The surface this binder covers belongs to FlhC, a flagellar transcriptional regulator from Pseudomonadota that works with FlhD to switch on flagellar genes. It has three parts: a face made by helices, a short exposed strand, and loops rich in cysteine. Much of it is greasy, with a few charged side chains at the edges.

Target sequence: MRITDDRYTRDRLKFDLAFRLIRHEARTGTIRSWTGLSDDRIRKLFRSYVQHLGAADVRRHRGKPPRQAAYFLRNALLRRQSSGLASILCQYGLLESSDSSQPGTPERLRWAELFCVAWETFLQEYGRPQLGFEHACFLRRALERQRELALDNCSMCGALLVVPAFGRRPAGCCFCGDAPLEPAAT

Starting binder, a 68-residue minibinder: NLSHKIFNFELPNGNIRVYFWFYKDGEVKKIVEYEILRAKENISNKELRKIIRKLFKEDKKEFEKEVQ

Folding the sequences together gives this model.
Amino acid sequence: MRITDDRYTRDRLKFDLAFRLIRHEARTGTIRSWTGLSDDRIRKLFRSYVQHLGAADVRRHRGKPPRQAAYFLRNALLRRQSSGLASILCQYGLLESSDSSQPGTPERLRWAELFCVAWETFLQEYGRPQLGFEHACFLRRALERQRELALDNCSMCGALLVVPAFGRRPAGCCFCGDAPLEPAAT
Amino acid sequence: NLSHKIFNFELPNGNIRVYFWFYKDGEVKKIVEYEILRAKENISNKELRKIIRKLFKEDKKEFEKEVQ
């Protein structure tokens, strides 16, 4: 016997989340690890989504995820957007949570839905940012691990910033500094 | 146990949205929001940080009074 409507509701939530992630151009691995759906089911959902969009399909891998965490700090615009994204993730409590929950569990689904809300908030604030959904996933993991990136406060304006985990501290920040932030050691 | 976070967001029009989040014992208790009209007022970065510092000082004082 199924445990009632809870299992049916959870399966519905998995499909709804999968479509939401497809709309955000998430990679198949992300969708699988969050929803617990099989690759075959994800591929079928993706094909269904693409057919409803017609020929103007704009698919996965928009803004390839970075190979290096330094991407988020490449220029002043990316520093501002990365710090804004990290601030939204912080406001939603997504930088403190672990993603060790099993795929498709209620805890994982709630976490993933909250992550989608944070991403949609970022899109609403920035319109057409240079960062994509998979960049947001990468940034969250990088900030959790704190091996290459960390959070810090600007000594001048106090704003929360994405900074290198080690190395130099630039004067000012991407919001309040007199010049664009660049690595001092060139 | 009082703490805070400051968040700056550069909007597409060039304005800066600023949040002050005030915590007591690890829980958020007060949020204050401003939008600084940097684009229309030609606010320099130096003036921007002065404005943020002044607003924060005032709101921090007010928060401390409210939780005392």

On the target, the helices offer L77, R80, G84, S87, I88, C90, Q91, E125 and Y126. The strand offers G158, A159 and L160, and the loops add M156, C157, F175, C176 and G177. The binder lays its first strand, K5 to E10, across the helices and beside the target's strand, where the backbones of binder I6 and target L160 hydrogen-bond. Its first helix, with N45, R49 and R53, faces the loops. Binder E10 pairs with target R80, and binder R17 with target E125.

Structures and binding verdicts alike are computed from modelled interfaces; nothing here is measured. The parent sequence is always the best design so far, and each trial starts from it.

## Trial 1: positions 19 and 49

Is the variant with Y to V at position 19 and R to L at position 49 predicted to bind the target more strongly? In the parent, Y19 only grazes target Q91. R49, on the helix, lies against M156 and C176, hydrogen-bonds to the backbone of C176 and forms a salt bridge with D178.

Result: Yes, it is predicted to bind more strongly, and it becomes the parent sequence. L49 gives up the polar contacts but rests on M156, C157 and C176, while V19 still only grazes Q91. F9 loses its contact with Y126. A greasy side chain probably suits this loop patch, though the two replacements are not tested apart.

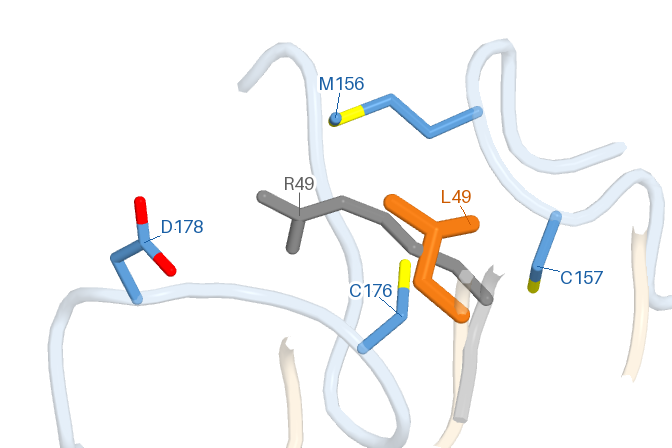
R49 (gray) replaced by L (orange), near target residues M156, C157, C176 and D178 (blue). These views use one predicted model apiece and draw its polar contacts as dashes; a bond that most other predictions lack is treated as absent in the text.

## Trial 2: positions 5, 9 and 49

We would like to know whether K to F at position 5, F to S at position 9 and L to M at position 49 should together be considered a downgrade from the parent sequence. K5 lies against target C90, F9 sits among G84, S87 and I88, and L49 covers M156, C157 and C176.

Result: Yes, a large downgrade by prediction, so the parent stays. The model settles on no reliable pose, which leaves no new contacts to read. S9 is small and polar, and probably cannot fill the space of an aromatic ring, but the three replacements share the blame.

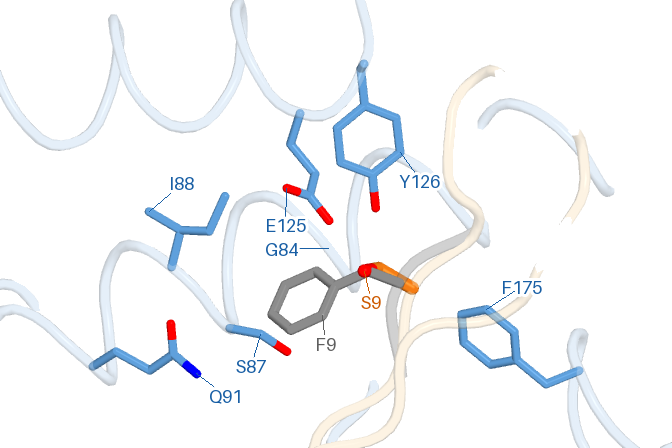
F9 to S, laid onto the earlier design's pose, near target residues S87, I88, Q91 and Y126.

## Trial 3: positions 7, 8 and 16

Does replacing F with L at position 7, N with V at position 8 and I with V at position 16 weaken binding? F7 packs among target S87, C90, Q91 and L160. N8 touches A159 and F175, and I16 makes only slight contact with F175.

Result: Yes, it does, by a wide margin in the prediction, and the parent is kept. Again no trustworthy pose emerges. L7 lacks the aromatic ring of F7, which may cost packing, but the trial cannot say which replacement does the harm.

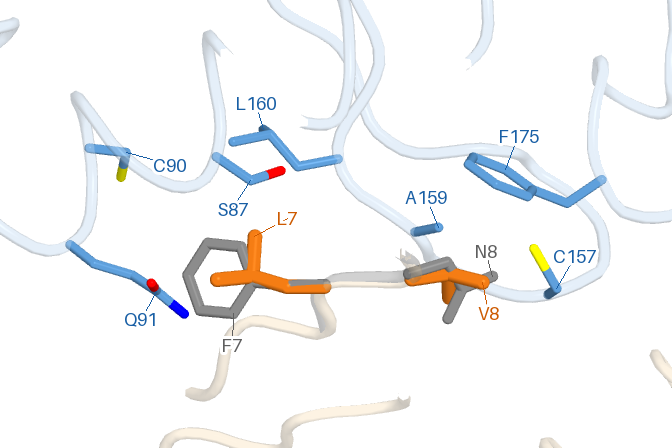
F7 to L and N8 to V, laid onto the earlier design's pose, near target residues S87, C90, L160 and F175.

## Trial 4: positions 34, 40 and 54

Say what Y to H at position 34, K to E at position 40 and K to R at position 54 do to the interaction with the target. None of the three old residues has a steady contact with it.

Result: They tighten the interaction, according to the prediction, and the variant becomes the parent sequence. The new residues do not touch the target either. F9 regains its contact with Y126, but the contacts do not show how such distant replacements would bring that about.

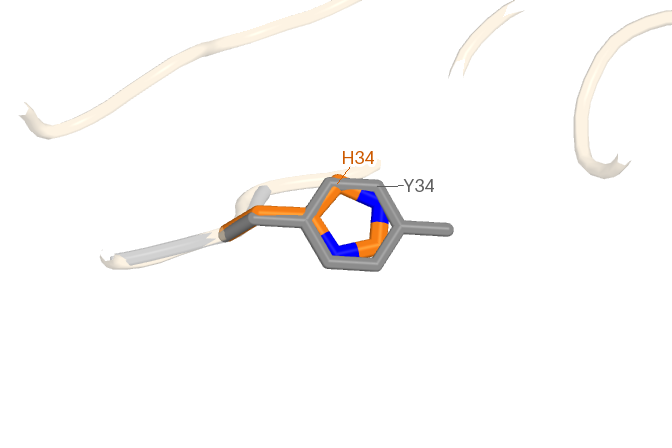
Y34 to H, with no target residue close enough to be drawn.

## Trial 5: position 6

What would you expect if I to M at position 6 were applied to the binder and then tested against the target? I6 sits on the first strand, packs on target G158 and A159, and shares a backbone hydrogen bond with L160.

Result: Expect much weaker binding, the prediction says; the parent is unchanged. This single replacement leaves the model without a dependable pose. M is greasy too, and the contacts do not explain so large a loss.

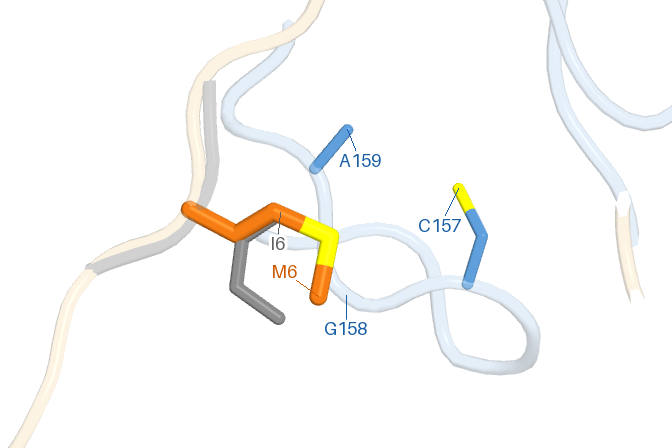
I6 to M, laid onto the earlier design's pose, near target residues C157, G158 and A159.

## Trial 6: positions 9, 16 and 49

Would F to I at position 9, I to E at position 16 and L to F at position 49 be a step backward for this binder? F9 now packs among target G84, S87, I88 and Y126. I16 grazes F175, and L49 lies on M156, C157 and C176.

Result: Yes, predicted binding worsens greatly, and the parent carries on. No pose can be relied on. I9 is greasy but lacks the aromatic ring, which may matter here; the other two replacements could be equally at fault.

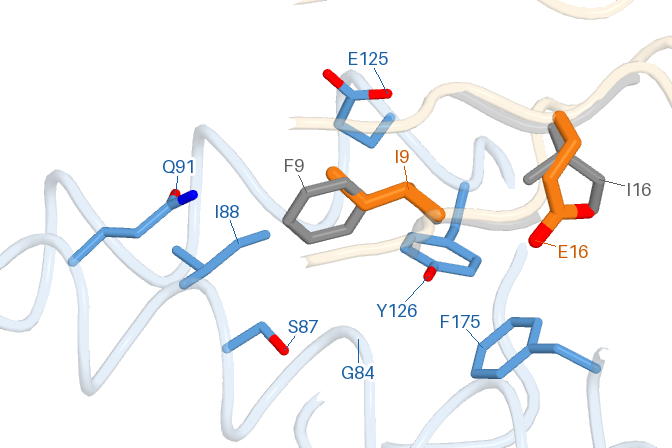
F9 to I and I16 to E, laid onto the earlier design's pose, near target residues I88, E125, Y126 and F175.

## Trial 7: positions 9, 10 and 16

Is the variant with F to Q at position 9, E to T at position 10 and I to V at position 16 predicted to bind more strongly? F9 fills the same greasy site as before, E10 packs on target R80 and forms a salt bridge with it, and I16 grazes F175.

Result: No, it is predicted to bind far more weakly, and the parent stands. Here there is a pose to read, and it has shifted. Q9 touches S87 and hydrogen-bonds to Q91 and E125, while T10 lies on F175. K5 leaves C90 for a salt bridge with E96, and I6 no longer packs on G158 and A159. T10 has no charge to pair with R80, a likely part of the loss, though not separable from the rest.

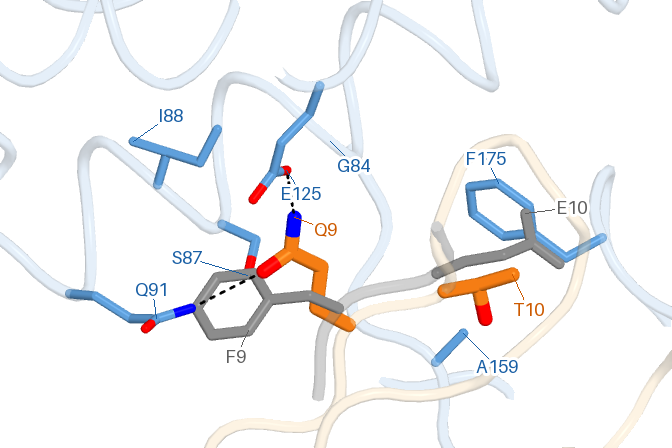
F9 to Q and E10 to T, with the old binder laid onto the new pose, near target residues S87, Q91, E125 and F175.

## Trial 8: positions 8 and 53

Should N to H at position 8 together with R to F at position 53 be considered a downgrade from the parent sequence? N8 packs on target A159 and F175. R53, on the helix, hydrogen-bonds to the backbone of M156.

Result: Yes, a severe downgrade as predicted, and the parent remains. The modelled complex is too uncertain to read. F53 cannot make the hydrogen bond that R53's side chain made, which may contribute, but H8 changes at the same time.

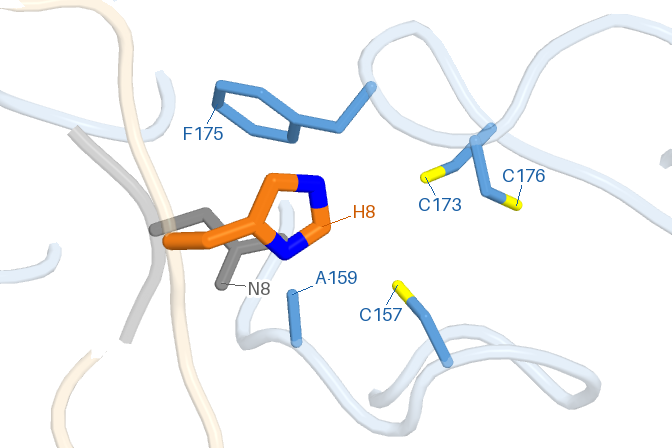
N8 to H, laid onto the earlier design's pose, near target residues C157, A159, F175 and C176.

## Trial 9: positions 16 and 19

Does I to V at position 16 with V to F at position 19 weaken binding? Both old residues sit on the second strand and have only slight contact with the target, I16 with F175 and V19 with Q91.

Result: Yes, and the predicted loss is large; the parent is retained. No pose holds up well enough to show new contacts. With so little contact to lose, the interface does not explain the drop.

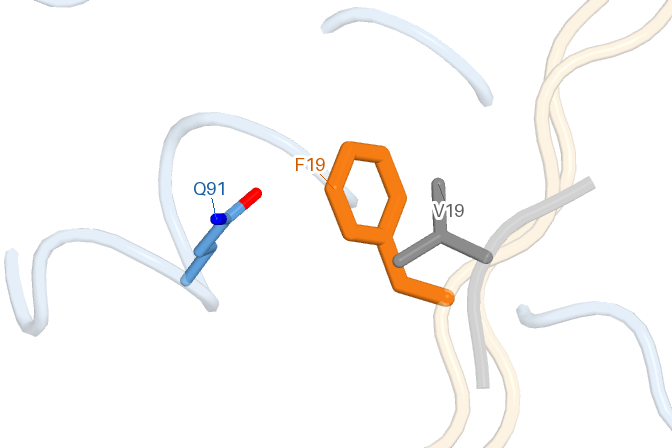
V19 to F, near target residue Q91.

## Trial 10: position 8

Say what N to L at position 8, made alone, does to the interaction with the target. N8 packs on target A159 and F175.

Result: It tightens the interaction, by prediction, and L8 enters the parent sequence. L8 touches the same two residues. Both are nonpolar, so a greasy side chain probably suits them better than a polar one.

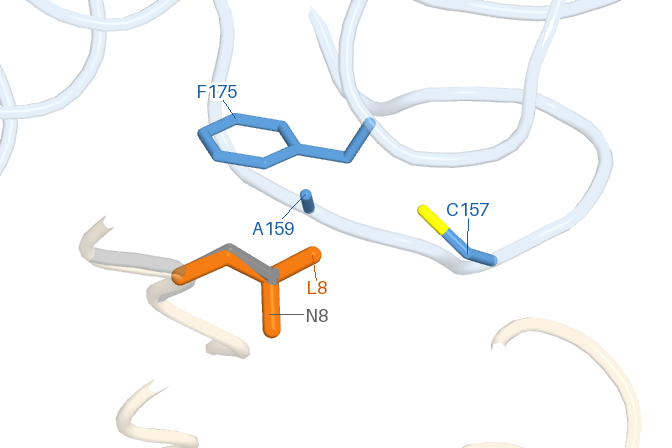
N8 to L, near target residues C157, A159 and F175.

## Trial 11: positions 6 and 9

What would you expect from I to Y at position 6 and F to L at position 9? I6 packs on target G158 and A159 and keeps its backbone bond to L160. F9 packs among G84, S87, I88 and Y126.

Result: Expect far weaker binding, if the prediction holds; the parent is not replaced. The model finds no convincing pose. L9 stays greasy but drops the aromatic ring, a possible cause, with Y6 just as open to suspicion.

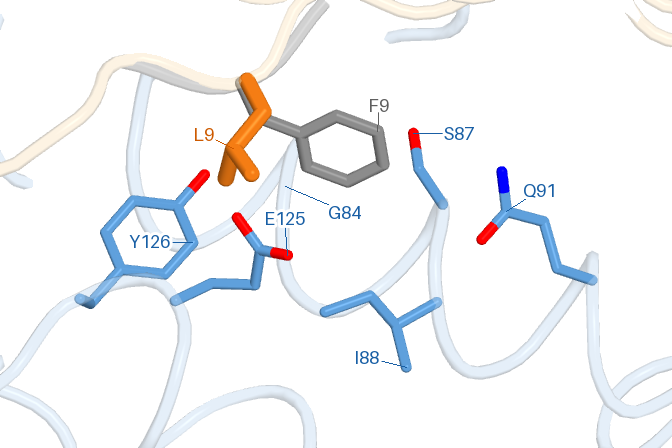
F9 to L, laid onto the earlier design's pose, near target residues G84, S87, I88 and Y126.

## Trial 12: position 10

Would E to H at position 10 be a step backward? E10 packs on target R80 and holds a salt bridge with it.

Result: Yes, predicted binding worsens sharply, and the parent keeps E10. H10 packs on F175 instead, and its backbone hydrogen-bonds to Y126. The salt bridge is gone, and the likely reason is that H lacks the negative charge that R80 calls for.

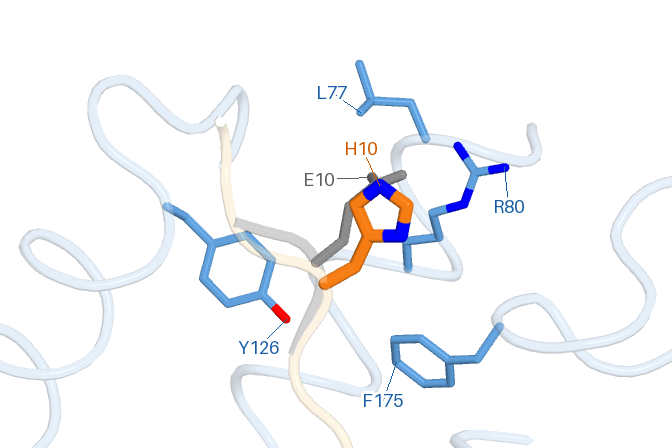
E10 to H, near target residues L77, R80, Y126 and F175.

## Trial 13: position 6

Is the I to K variant at position 6 predicted to bind more strongly? I6 packs on target G158 and A159, with its backbone bonded to L160.

Result: No, it is predicted to be comparable, so the parent stays. K6 packs on G158, its side chain hydrogen-bonds to the backbone of C157, and the backbone bond to L160 survives. The new hydrogen bond probably makes up for the lost packing on A159.

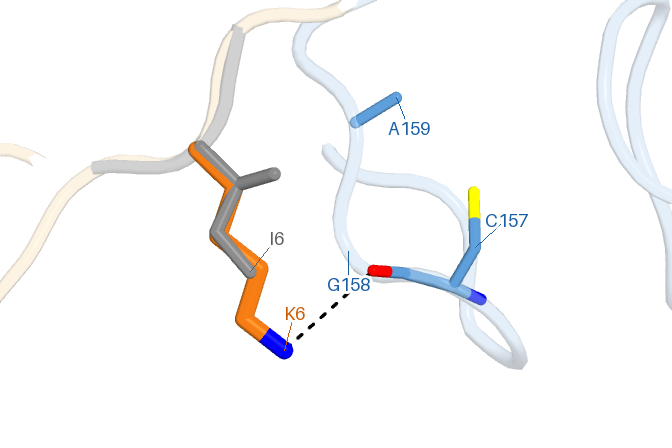
I6 to K, near target residues C157, G158 and A159.

## Trial 14: positions 17 and 52

Should R to K at position 17 with I to M at position 52 be considered a downgrade? R17 forms a salt bridge with target E125, and I52, on the helix, packs on C157.

Result: No, essentially a lateral move by prediction, and the parent is kept. K17 still pairs with E125 and M52 still packs on C157. Charge is conserved at one position and greasiness at the other, which probably explains the even result.

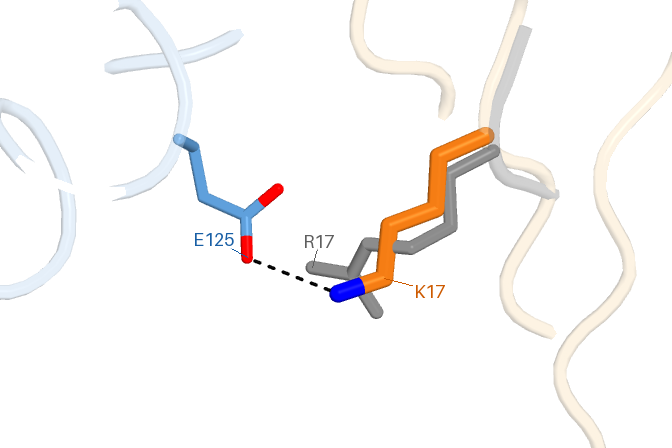
R17 to K, near target residue E125.

## Trial 15: position 68

Does Q to N at position 68 weaken binding? Q68 is the binder's last residue and has no steady contact with the target.

Result: No, predicted binding looks unaffected, and the parent is unchanged. N68 does not reach the target either, which fits.

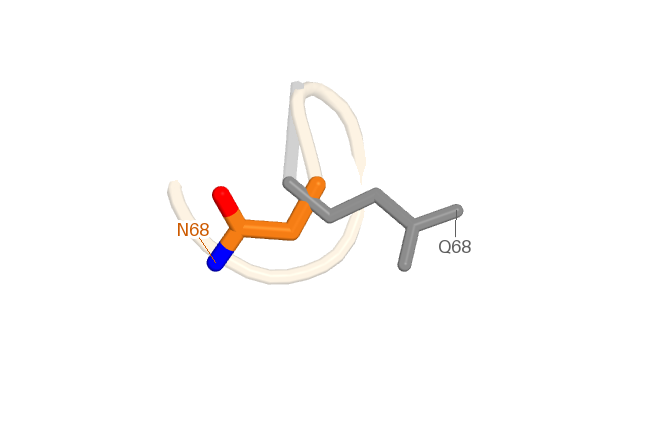
Q68 to N, with no target residue close enough to be drawn.

## Trial 16: position 6

Say what I to F at position 6 does to the interaction. I6 packs on target G158 and A159 and shares the backbone bond with L160.

Result: It loosens the interaction, according to the prediction, and the parent stays. F6 packs on C157 and G158 and keeps the backbone bond, but neighboring K5 loses C90. The bulky ring may fit poorly beside the strand.

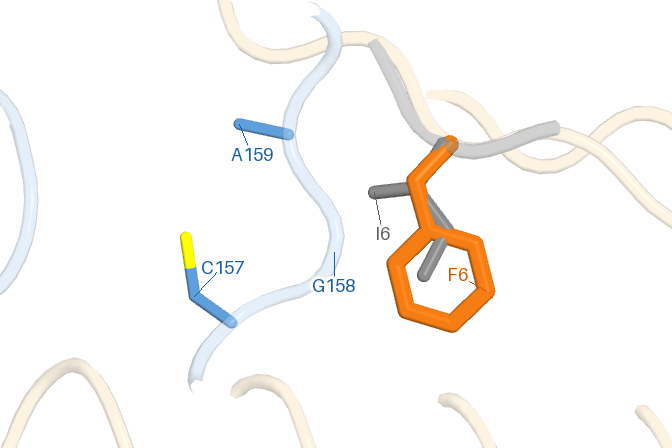
I6 to F, near target residues C157, G158 and A159.

## What this target wants

The best design is the parent sequence that trial 10 produces, predicted to bind far more strongly than the start. It carries L8, V19, H34, E40, L49 and R54.

Final sequence: NLSHKIFLFELPNGNIRVVFWFYKDGEVKKIVEHEILRAEENISNKELLKIIRRLFKEDKKEFEKEVQ

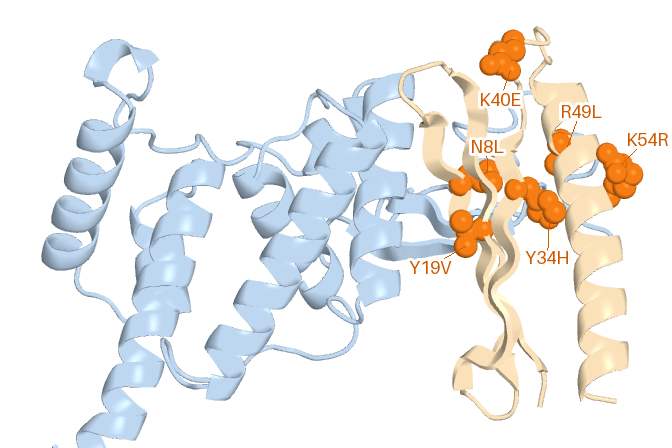
The whole final complex, target pale blue and binder pale orange, with the side chains that differ from the start as orange spheres.

The predictions favor a binder whose first strand carries most of the interface. Position 10 wants a negative charge for target R80: H alone costs a great deal, and T fails in company. Position 8 favors greasy L against A159 and F175; V and H fail there, but only alongside other replacements. Position 9 is best left as F, since S, I, Q and L all appear in variants that fail badly, though never alone. F7 also looks worth keeping, on the thinner evidence of one combined trial.

Position 6 is selective. I and K serve about equally, F is worse and M far worse, so greasiness alone is no guide. Y fails there too, but together with a change at position 9.

On the helix, L49 suits the patch of M156, C157 and C176, although it arrives with V19, and M and F are tried there only in failing combinations. Position 52 accepts I or M, and position 17 needs a positive charge for E125, with R or K serving. R53 is prudent to keep for its bond to M156.

Positions 16 and 19 touch little, yet replacing both together is predicted to be costly. Far from the interface, position 68 tolerates change, while the gain from positions 34, 40 and 54 remains unexplained.